An arginine near the N terminus, with a proline and a second arginine just beyond it, marks one edge of the site addressed here on a Roadblock/LAMTOR2 domain-containing protein from Eucestoda. The binder is an antibody Fv. All structures and outcomes come from a predictive model, and none has been measured.

Target sequence: MLRPRALASALAKVNTGGVQSIMLFSTEGVLLTHTGVIDENEKTKAAIVANIWNIYQKQLELSECETVQEIIIELTRGRLVFTKVASILICIHGSKDIGLGLLRTKINSLVENLQGPLSFLTS

Starting Fv: VH: EVQLVESGGGLVRPGRSLRLSCTVSGFTLSDSDMSWVRQAPGKGLEWISFILSRALSYTKEYAASVKGRFTISRDDSKNIAYLQMNSLKTEDTAVYYCTRTPVFYWLRPGPLDKTVWGQGTTVTVSS VL: DIQMTQSPSSLSASVGDRVTITCRTSQDIDEVLAWYQQKPGKAPKLLIFDAAKLKTGVPSRFSGSGSGTVFTLTISSLQPEDFAAYYCQQSDTPPFTFGQGTRLEIK

Here is the predicted structure of the unmutated complex.
Amino acid sequence: MLRPRALASALAKVNTGGVQSIMLFSTEGVLLTHTGVIDENEKTKAAIVANIWNIYQKQLELSECETVQEIIIELTRGRLVFTKVASILICIHGSKDIGLGLLRTKINSLVENLQGPLSFLTS
Amino acid sequence: EVQLVESGGGLVRPGRSLRLSCTVSGFTLSDSDMSWVRQAPGKGLEWISFILSRALSYTKEYAASVKGRFTISRDDSKNIAYLQMNSLKTEDTAVYYCTRTPVFYWLRPGPLDKTVWGQGTTVTVSS
Amino acid sequence: DIQMTQSPSSLSASVGDRVTITCRTSQDIDEVLAWYQQKPGKAPKLLIFDAAKLKTGVPSRFSGSGSGTVFTLTISSLQPEDFAAYYCQQSDTPPFTFGQGTRLEIK
Repeated sequence: MLRPRALASALAKVNTGGVQSIMLFSTEGVLLTHTGVIDENEKTKAAIVANIWNIYQKQLELSECETVQEIIIELTRGRLVFTKVASILICIHGSKDIGLGLLRTKINSLVENLQGPLSFLTS
Repeated sequence: EVQLVESGGGLVRPGRSLRLSCTVSGFTLSDSDMSWVRQAPGKGLEWISFILSRALSYTKEYAASVKGRFTISRDDSKNIAYLQMNSLKTEDTAVYYCTRTPVFYWLRPGPLDKTVWGQGTTVTVSS
Repeated sequence: DIQMTQSPSSLSASVGDRVTITCRTSQDIDEVLAWYQQKPGKAPKLLIFDAAKLKTGVPSRFSGSGSGTVFTLTISSLQPEDFAAYYCQQSDTPPFTFGQGTRLEIK
């Protein structure tokens, strides 16, 4: 089950080596928890990422019967990877120097640790 | 002032339905997790259901004793939470409390010290 | 479902006594446990959350401790107004079950 210390531990394990921040947020873009200091820019980023996910997911369901598995965005100062676990979106912001393979390994590790504990949110 | 007021209790026959309302004031319902708890005469407290805030997709859960018969819901625009109780049994006789009790607060910021209870409404199921 | 067992089920004590109520859980709930007081005809009142944190406005004679599967509520110097039923509740894993209650009677 998801516990305060278990959540903190799961985040700490992946919040290393080129990871600048990790955010958990609702599919409606409400920031839930994160690593690091939160400001208005971080809340805005959560809303933007949620919109990107929802627009693509909705379009794919309507036309292709597909589901979004993972979205990667390359930025001038780094890269974002985000995916969905139950009804929660997870976004890892990596530095420009982090390898994409490592970044995907980190987010997949986080998904594996959170899938069971968050399963009550699947509906 | 934060206040929760339950209404809709009464005397009903087994097999019938009843809808309880929980009217809230002094806080924003859409940001809140809401629960129902009941207490049969002379018995302890029994958790019945929760409905989470909008941030957690209005996720609902039910105790096994009522699952399939009771439905929790909310109307955030009216600041009212509901408990629809169908197929009532004599063992459903209790005082029903609504409560604002933050849950999974470590998943999001929020003070647990903000727990509030209503005064309860009595439901009696007898033939 | 997580089973919550309180002991004792009832007890009598004198004003000024130190009273301890125990709550045992069927599985590890970390520290996600609350203690409630309920007086006859009234709604429950939160005393302790997160196992040991005192709710604002609750007298300091109330304290909580524990982690994992065993938790205690202690009243260090019992007062006449402490006559009530006491319940533990876990909020780690739905359904958020209550203990069966402890009735405290003051002699």

The prefixes H: and L: denote the binder's heavy and light chains, and target residues have no prefix. Numbering is sequential along each chain and follows no antibody scheme. In the starting design, which is the first lead, CDR-H2 meets E28, V30, L32 and L121. CDR-H3 reaches L2 through P4, L32, L118 and F120, and the light chain faces the stretch from M1 to R5.

Variant 1 combines H:A55→K and H:W106→M, replacing an alanine that rests on V30 and a tryptophan that covers L2, R3 and P4. It scores far below the starting design, and the model finds no reliable binding mode. Losing the broad indole surface or crowding a lysine against V30 could each be responsible.

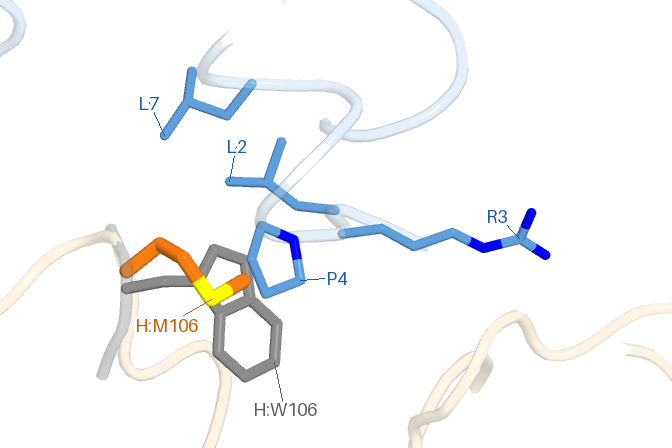
H:W106→M beside L2, R3, P4 and L7, with the old side chain gray, the new one orange and target residues blue. Each close-up shows one of several predicted models, with close polar atoms joined by dashes; a bond that most other predictions lack is treated as absent in the text.

Variant 2, H:L52→G, alters a CDR-H2 leucine that only grazes L121. The calculation disfavors it, and the placement of the Fv becomes uncertain. With so little direct contact at stake, the leucine probably supports a loop shape that glycine loosens.

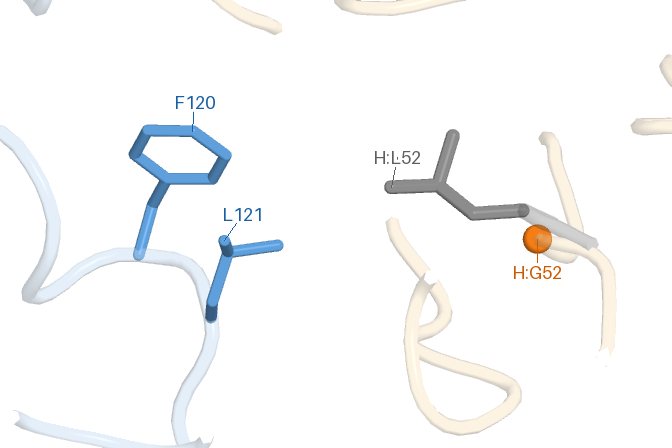
H:L52→G near F120 and L121.

Variant 3 pairs H:S57→I with H:F104→I; the serine brushes T27 and the phenylalanine lies against F120. The pair scores above the starting design and becomes the current lead. H:I57 contacts S87, L121, T122 and S123, while H:I104 keeps F120 and adds M1. Elsewhere, H:T59 gains F120 and L:P94 gains M1. Filling the space beside the target's C terminus is a plausible benefit, although neither mutation is tested alone.

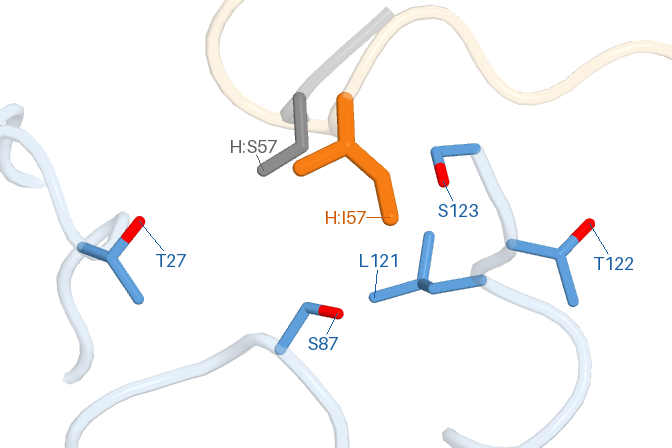
H:S57→I among T27, S87, L121, T122 and S123.

In variant 4, H:Y58→F removes the hydroxyl from a ring in marginal contact with T122. It scores about level with the current lead and is not kept. The phenylalanine is equally peripheral, which may explain the indifference, although the backbone hydrogen bond between H:L107 and T33 is lost.

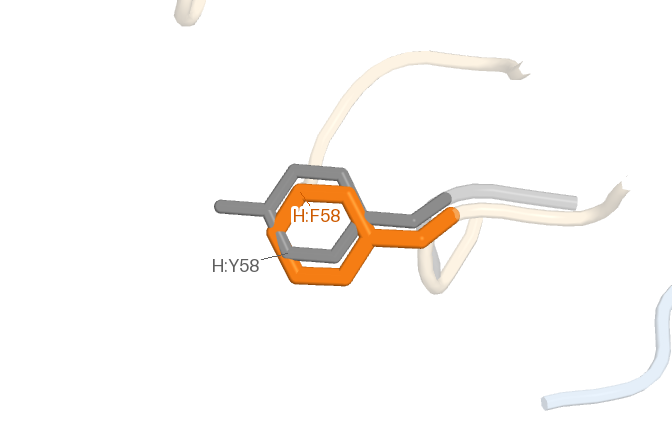
H:Y58→F, with no target residue close enough to be drawn.

Variant 5, H:L107→I, changes a CDR-H3 leucine that sits against L32 and makes that backbone bond to T33. The calculation strongly disfavors it. Isoleucine retains both interactions, yet H:I57 loses L121, H:T59 loses F120 and H:I104 loses M1. Branching next to the backbone may alter how the loop seats, with effects across the interface.

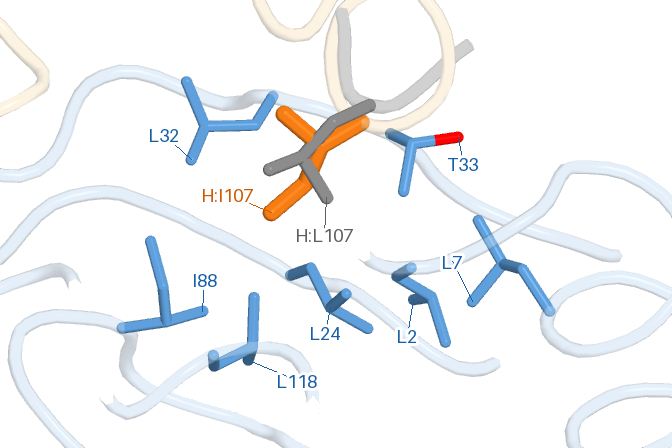
H:L107→I among L2, L7, L24, L32, T33, I88 and L118.

Variant 6 carries H:R54→N, H:L107→P and H:P109→S. The arginine forms a salt bridge with E28, the leucine meets L32 and T33, and the proline leans on L32. This variant falls far below the current lead, with no dependable docking. Asparagine cannot replace the charge, proline has no amide hydrogen to donate, and moving a proline probably reshapes CDR-H3; any of these could contribute.

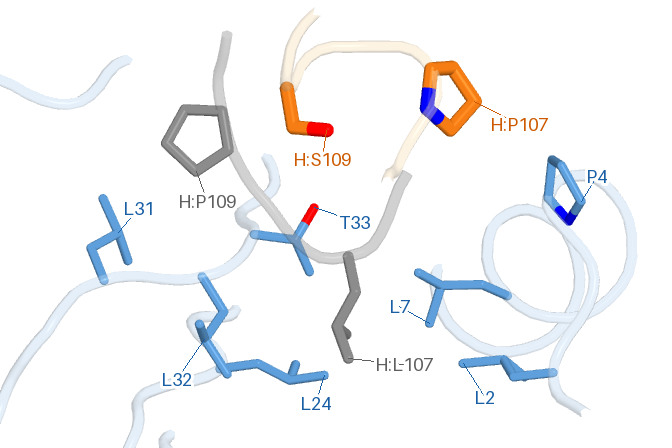
H:L107→P and H:P109→S, overlaid on the lead's pose near L2, L24, L32 and T33.

Variant 7 introduces H:I104→Y, at a contact with M1 and F120, and H:L107→V, at the contact with L32 and T33. It is heavily disfavored, and no confident complex emerges. Valine shares the branching of the isoleucine in variant 5, which makes it a suspect, but an effect of the tyrosine cannot be excluded.

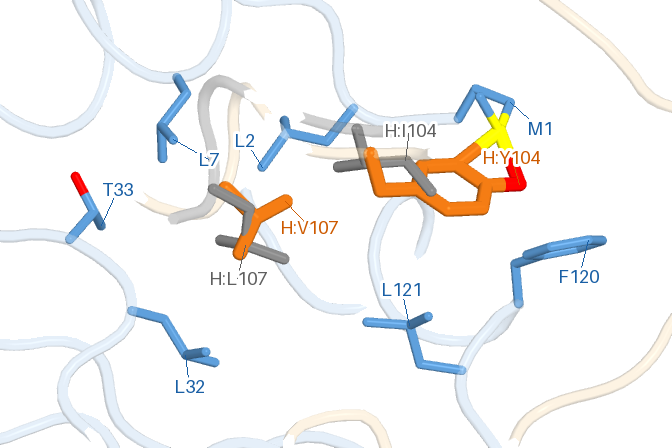
H:L107→V and H:I104→Y with M1, L2, L32, T33 and F120.

Variant 8, L:D92→V, replaces a CDR-L3 aspartate that is salt-bridged to R3. The calculation favors the mutation, and it is carried forward. Valine packs against R3, while L:D30 takes up a salt bridge to R3 and a contact with P4, and L:T93 meets M1. The H:I57 contact with L121 and the L:D28 backbone bond to R3 disappear. R3 seems to accept a nonpolar neighbor here, with its charge paired elsewhere.

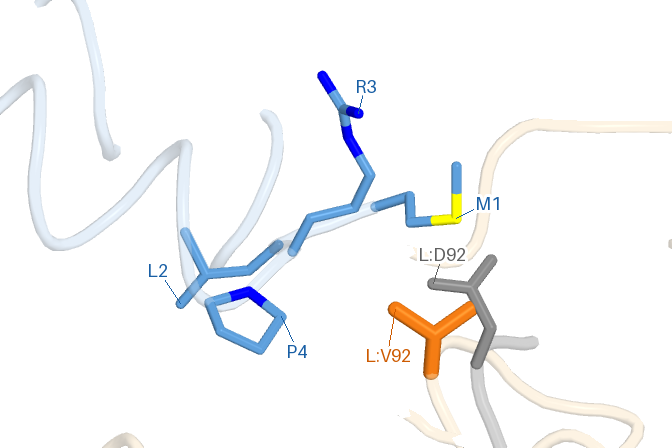
L:D92→V beside M1, L2, R3 and P4.

In variant 9, L:D28→E lengthens a CDR-L1 acid that now pairs with R3. The result is neither favored nor disfavored, so the current lead stands. Glutamate lies along R3 and bridges to R5, apparently trading one ion pair for a comparable one.

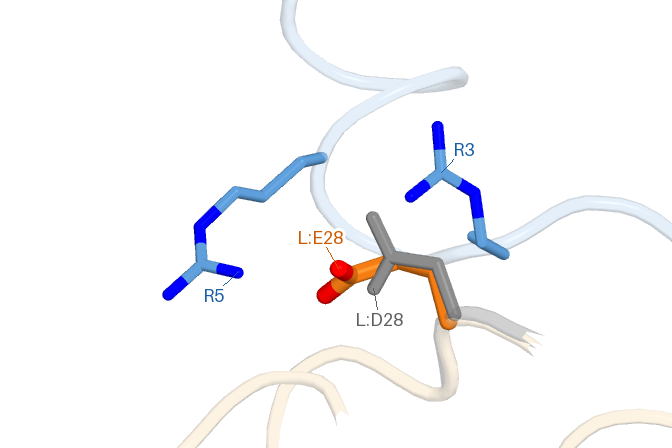
L:D28→E with R3 and R5.

Variant 10, L:I29→V, trims a CDR-L1 residue that has no persistent target contact. It scores above the current lead and replaces it. Valine only skims R3, and L:D28 loses its salt bridge to that residue. Farther away, H:I57 gains packing against L121 and T122, and H:T59 hydrogen-bonds to the T122 backbone. Local contacts do not explain the gain, which may reflect a small adjustment of the whole Fv.

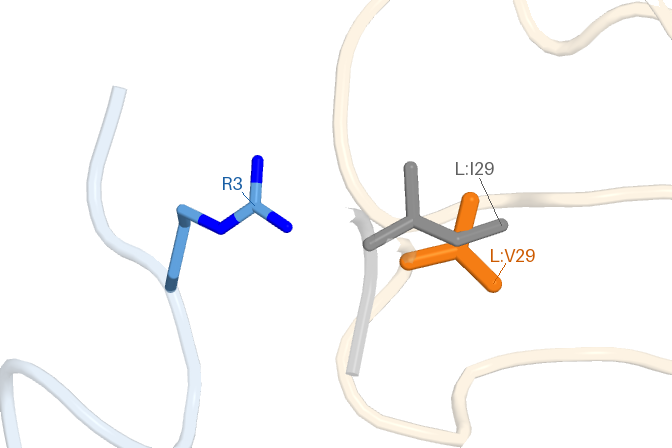
L:I29→V near R3.

Variant 11 groups H:R54→N, H:A55→N and L:T93→V. The arginine pairs with E28, the alanine lightly touches S26 and L32, and the threonine just reaches M1. The set scores far below the current lead and cannot be placed reliably. As in variant 6, loss of the E28 salt bridge is a candidate cause, confounded by the other mutations.

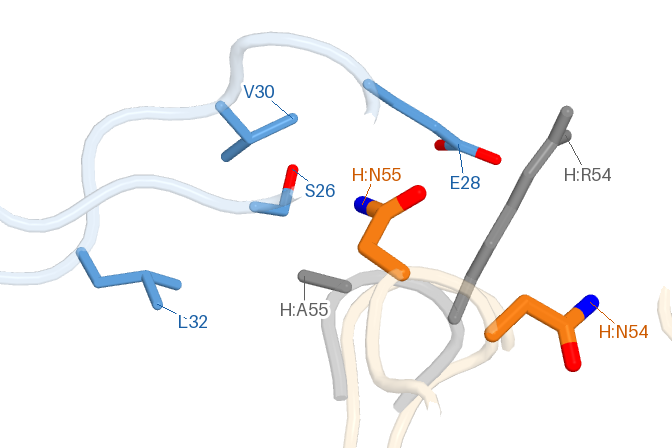
H:R54→N and H:A55→N, overlaid on the lead's pose near S26, E28, V30 and L32.

Variant 12 comprises H:I57→V, H:P109→M and L:D28→P. The isoleucine contacts S87 and L121 through S123, the proline grazes L32, and the aspartate bonds to R3 through its backbone while pairing with R5. The calculation disfavors the combination by a wide margin. The Fv shifts: H:M109 engages L32, T33 and H34, but H:V57 scarcely reaches T27 and S87, and L:P28 makes no lasting contact. H:L56 and H:T59 also lose contacts near the C terminus. New interactions with F120 and S26 apparently do not compensate.

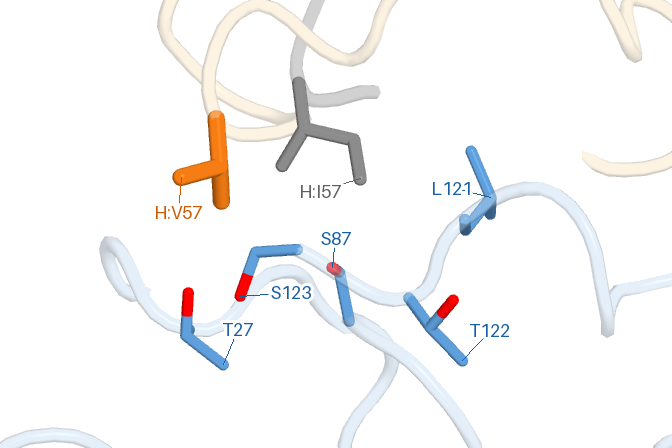
H:I57→V among T27, S87, L121, T122 and S123.

Variant 13 makes the single mutation L:D28→Y, at the same aspartate that engages R3 and R5. It scores far below the current lead, leaving the binding mode unresolved. Given the earlier tolerance of glutamate, this position probably needs a negative charge, lacks room for a ring, or both.

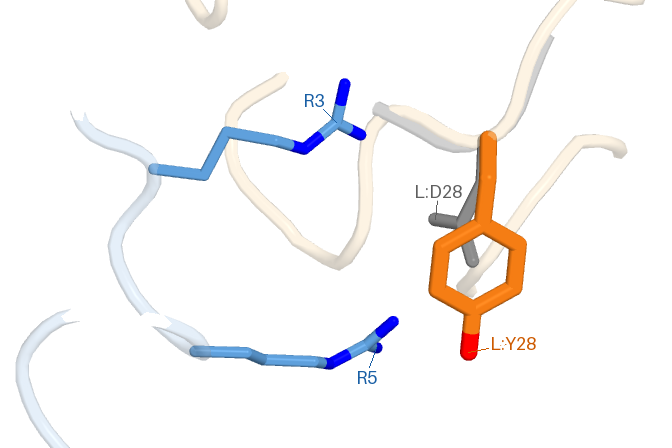
L:D28→Y, overlaid on the lead's pose beside R3 and R5.

Variant 14 joins L:V92→T and L:T93→G; the valine rests on R3 and the threonine brushes M1. The calculation shows no clear preference, and the current lead is retained. L:T92 makes only glancing contacts from M1 to P4, and L:G93 stays near M1. This part of CDR-L3 appears tolerant of small, uncharged residues.

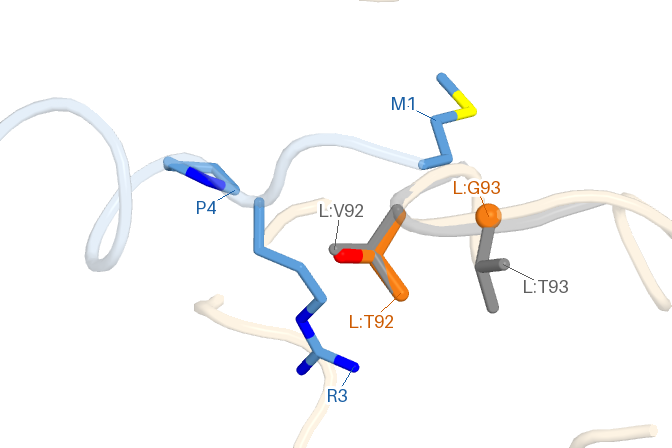
L:V92→T and L:T93→G beside M1, R3 and P4.

Variant 15 combines H:I57→Y, H:I104→F and L:D30→Q. H:I57 contacts S87 and L121 through S123, H:I104 meets F120, and L:D30 lies against P4 and R5 while bridging to both arginines. The variant is favored and becomes the current lead. H:Y57 hydrogen-bonds to T27 and to the backbones of T27 and S87, and packs against S87, I88, T122 and S123. The restored H:F104 touches M1 and F120. L:Q30 gives up the salt bridges but keeps the packing and a bond to the R5 backbone. H:E61 gains M1 and H:L107 gains L2 and L32, whereas L:V32 leaves P4 and L:D28 loses its bond to R3. The tyrosine's mix of bulk and hydrogen bonding is an attractive explanation, but its share is not isolated.

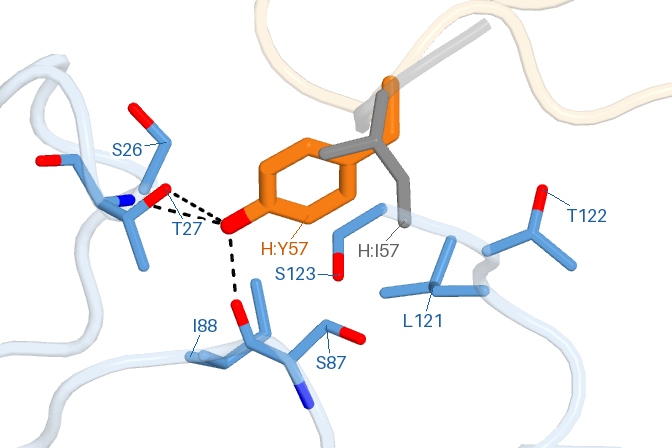
H:I57→Y among T27, S87, I88, T122 and S123.

Variant 16 applies H:A55→D, L:V92→T and L:T93→G. The alanine sits on V30, the valine on R3 and P4, and the threonine on R3. It scores below the current lead and is dropped. H:D55 still meets V30, L:T92 keeps only faint contacts, and L:G93 has no consistent one. Variant 14 tolerates the light-chain pair, which points to the carboxylate beside V30 and near E28. However, the two light-chain residues have more packing to lose in this lead.

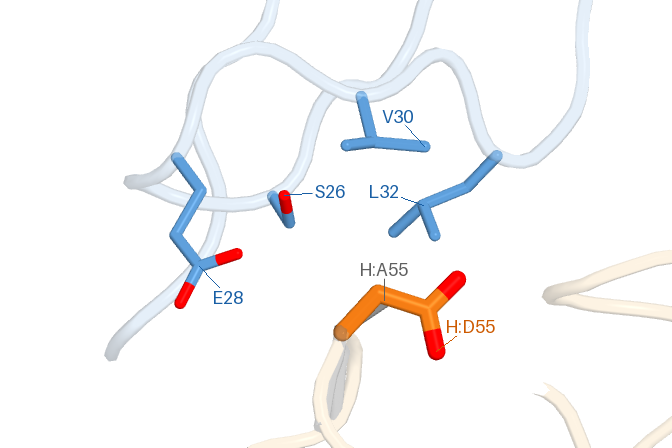
H:A55→D near S26, E28, V30 and L32.

Variant 15 is the best design overall, scoring far above the start with a confidently predicted interface. Its net mutations are H:S57→Y, L:I29→V, L:D30→Q and L:D92→V.

Final Fv: VH: EVQLVESGGGLVRPGRSLRLSCTVSGFTLSDSDMSWVRQAPGKGLEWISFILSRALYYTKEYAASVKGRFTISRDDSKNIAYLQMNSLKTEDTAVYYCTRTPVFYWLRPGPLDKTVWGQGTTVTVSS VL: DIQMTQSPSSLSASVGDRVTITCRTSQDVQEVLAWYQQKPGKAPKLLIFDAAKLKTGVPSRFSGSGSGTVFTLTISSLQPEDFAAYYCQQSVTPPFTFGQGTRLEIK

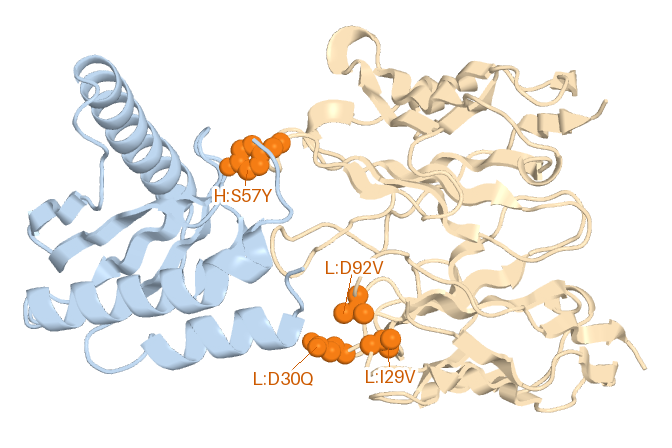
The final complex, with the target pale blue, the binder pale orange and side chains that differ from the start shown as orange spheres.

The predictions favor a binder with a hydrophobic center: H:L107 against L2, L32 and L118, H:W106 over L2 through P4, H:L56 on L32 and L121, and phenylalanine or isoleucine at H:104 on F120. At H:57, the favored designs carry a large side chain that reaches S87 and the C terminus, with tyrosine adding hydrogen bonds. Around this center they keep H:R54 opposite E28 and an acid at L:28 beside R3 and R5. They also place a small uncharged residue at L:92, valine at L:29 and a hydrogen-bonding side chain at L:30.

The clearest changes to avoid, each disfavored alone, are isoleucine at H:107, tyrosine at L:28 and glycine at H:52. Larger polar or charged residues at H:55, and replacements of H:R54, H:W106 or H:P109, appear only in disfavored combinations, so the computed case against them is less direct.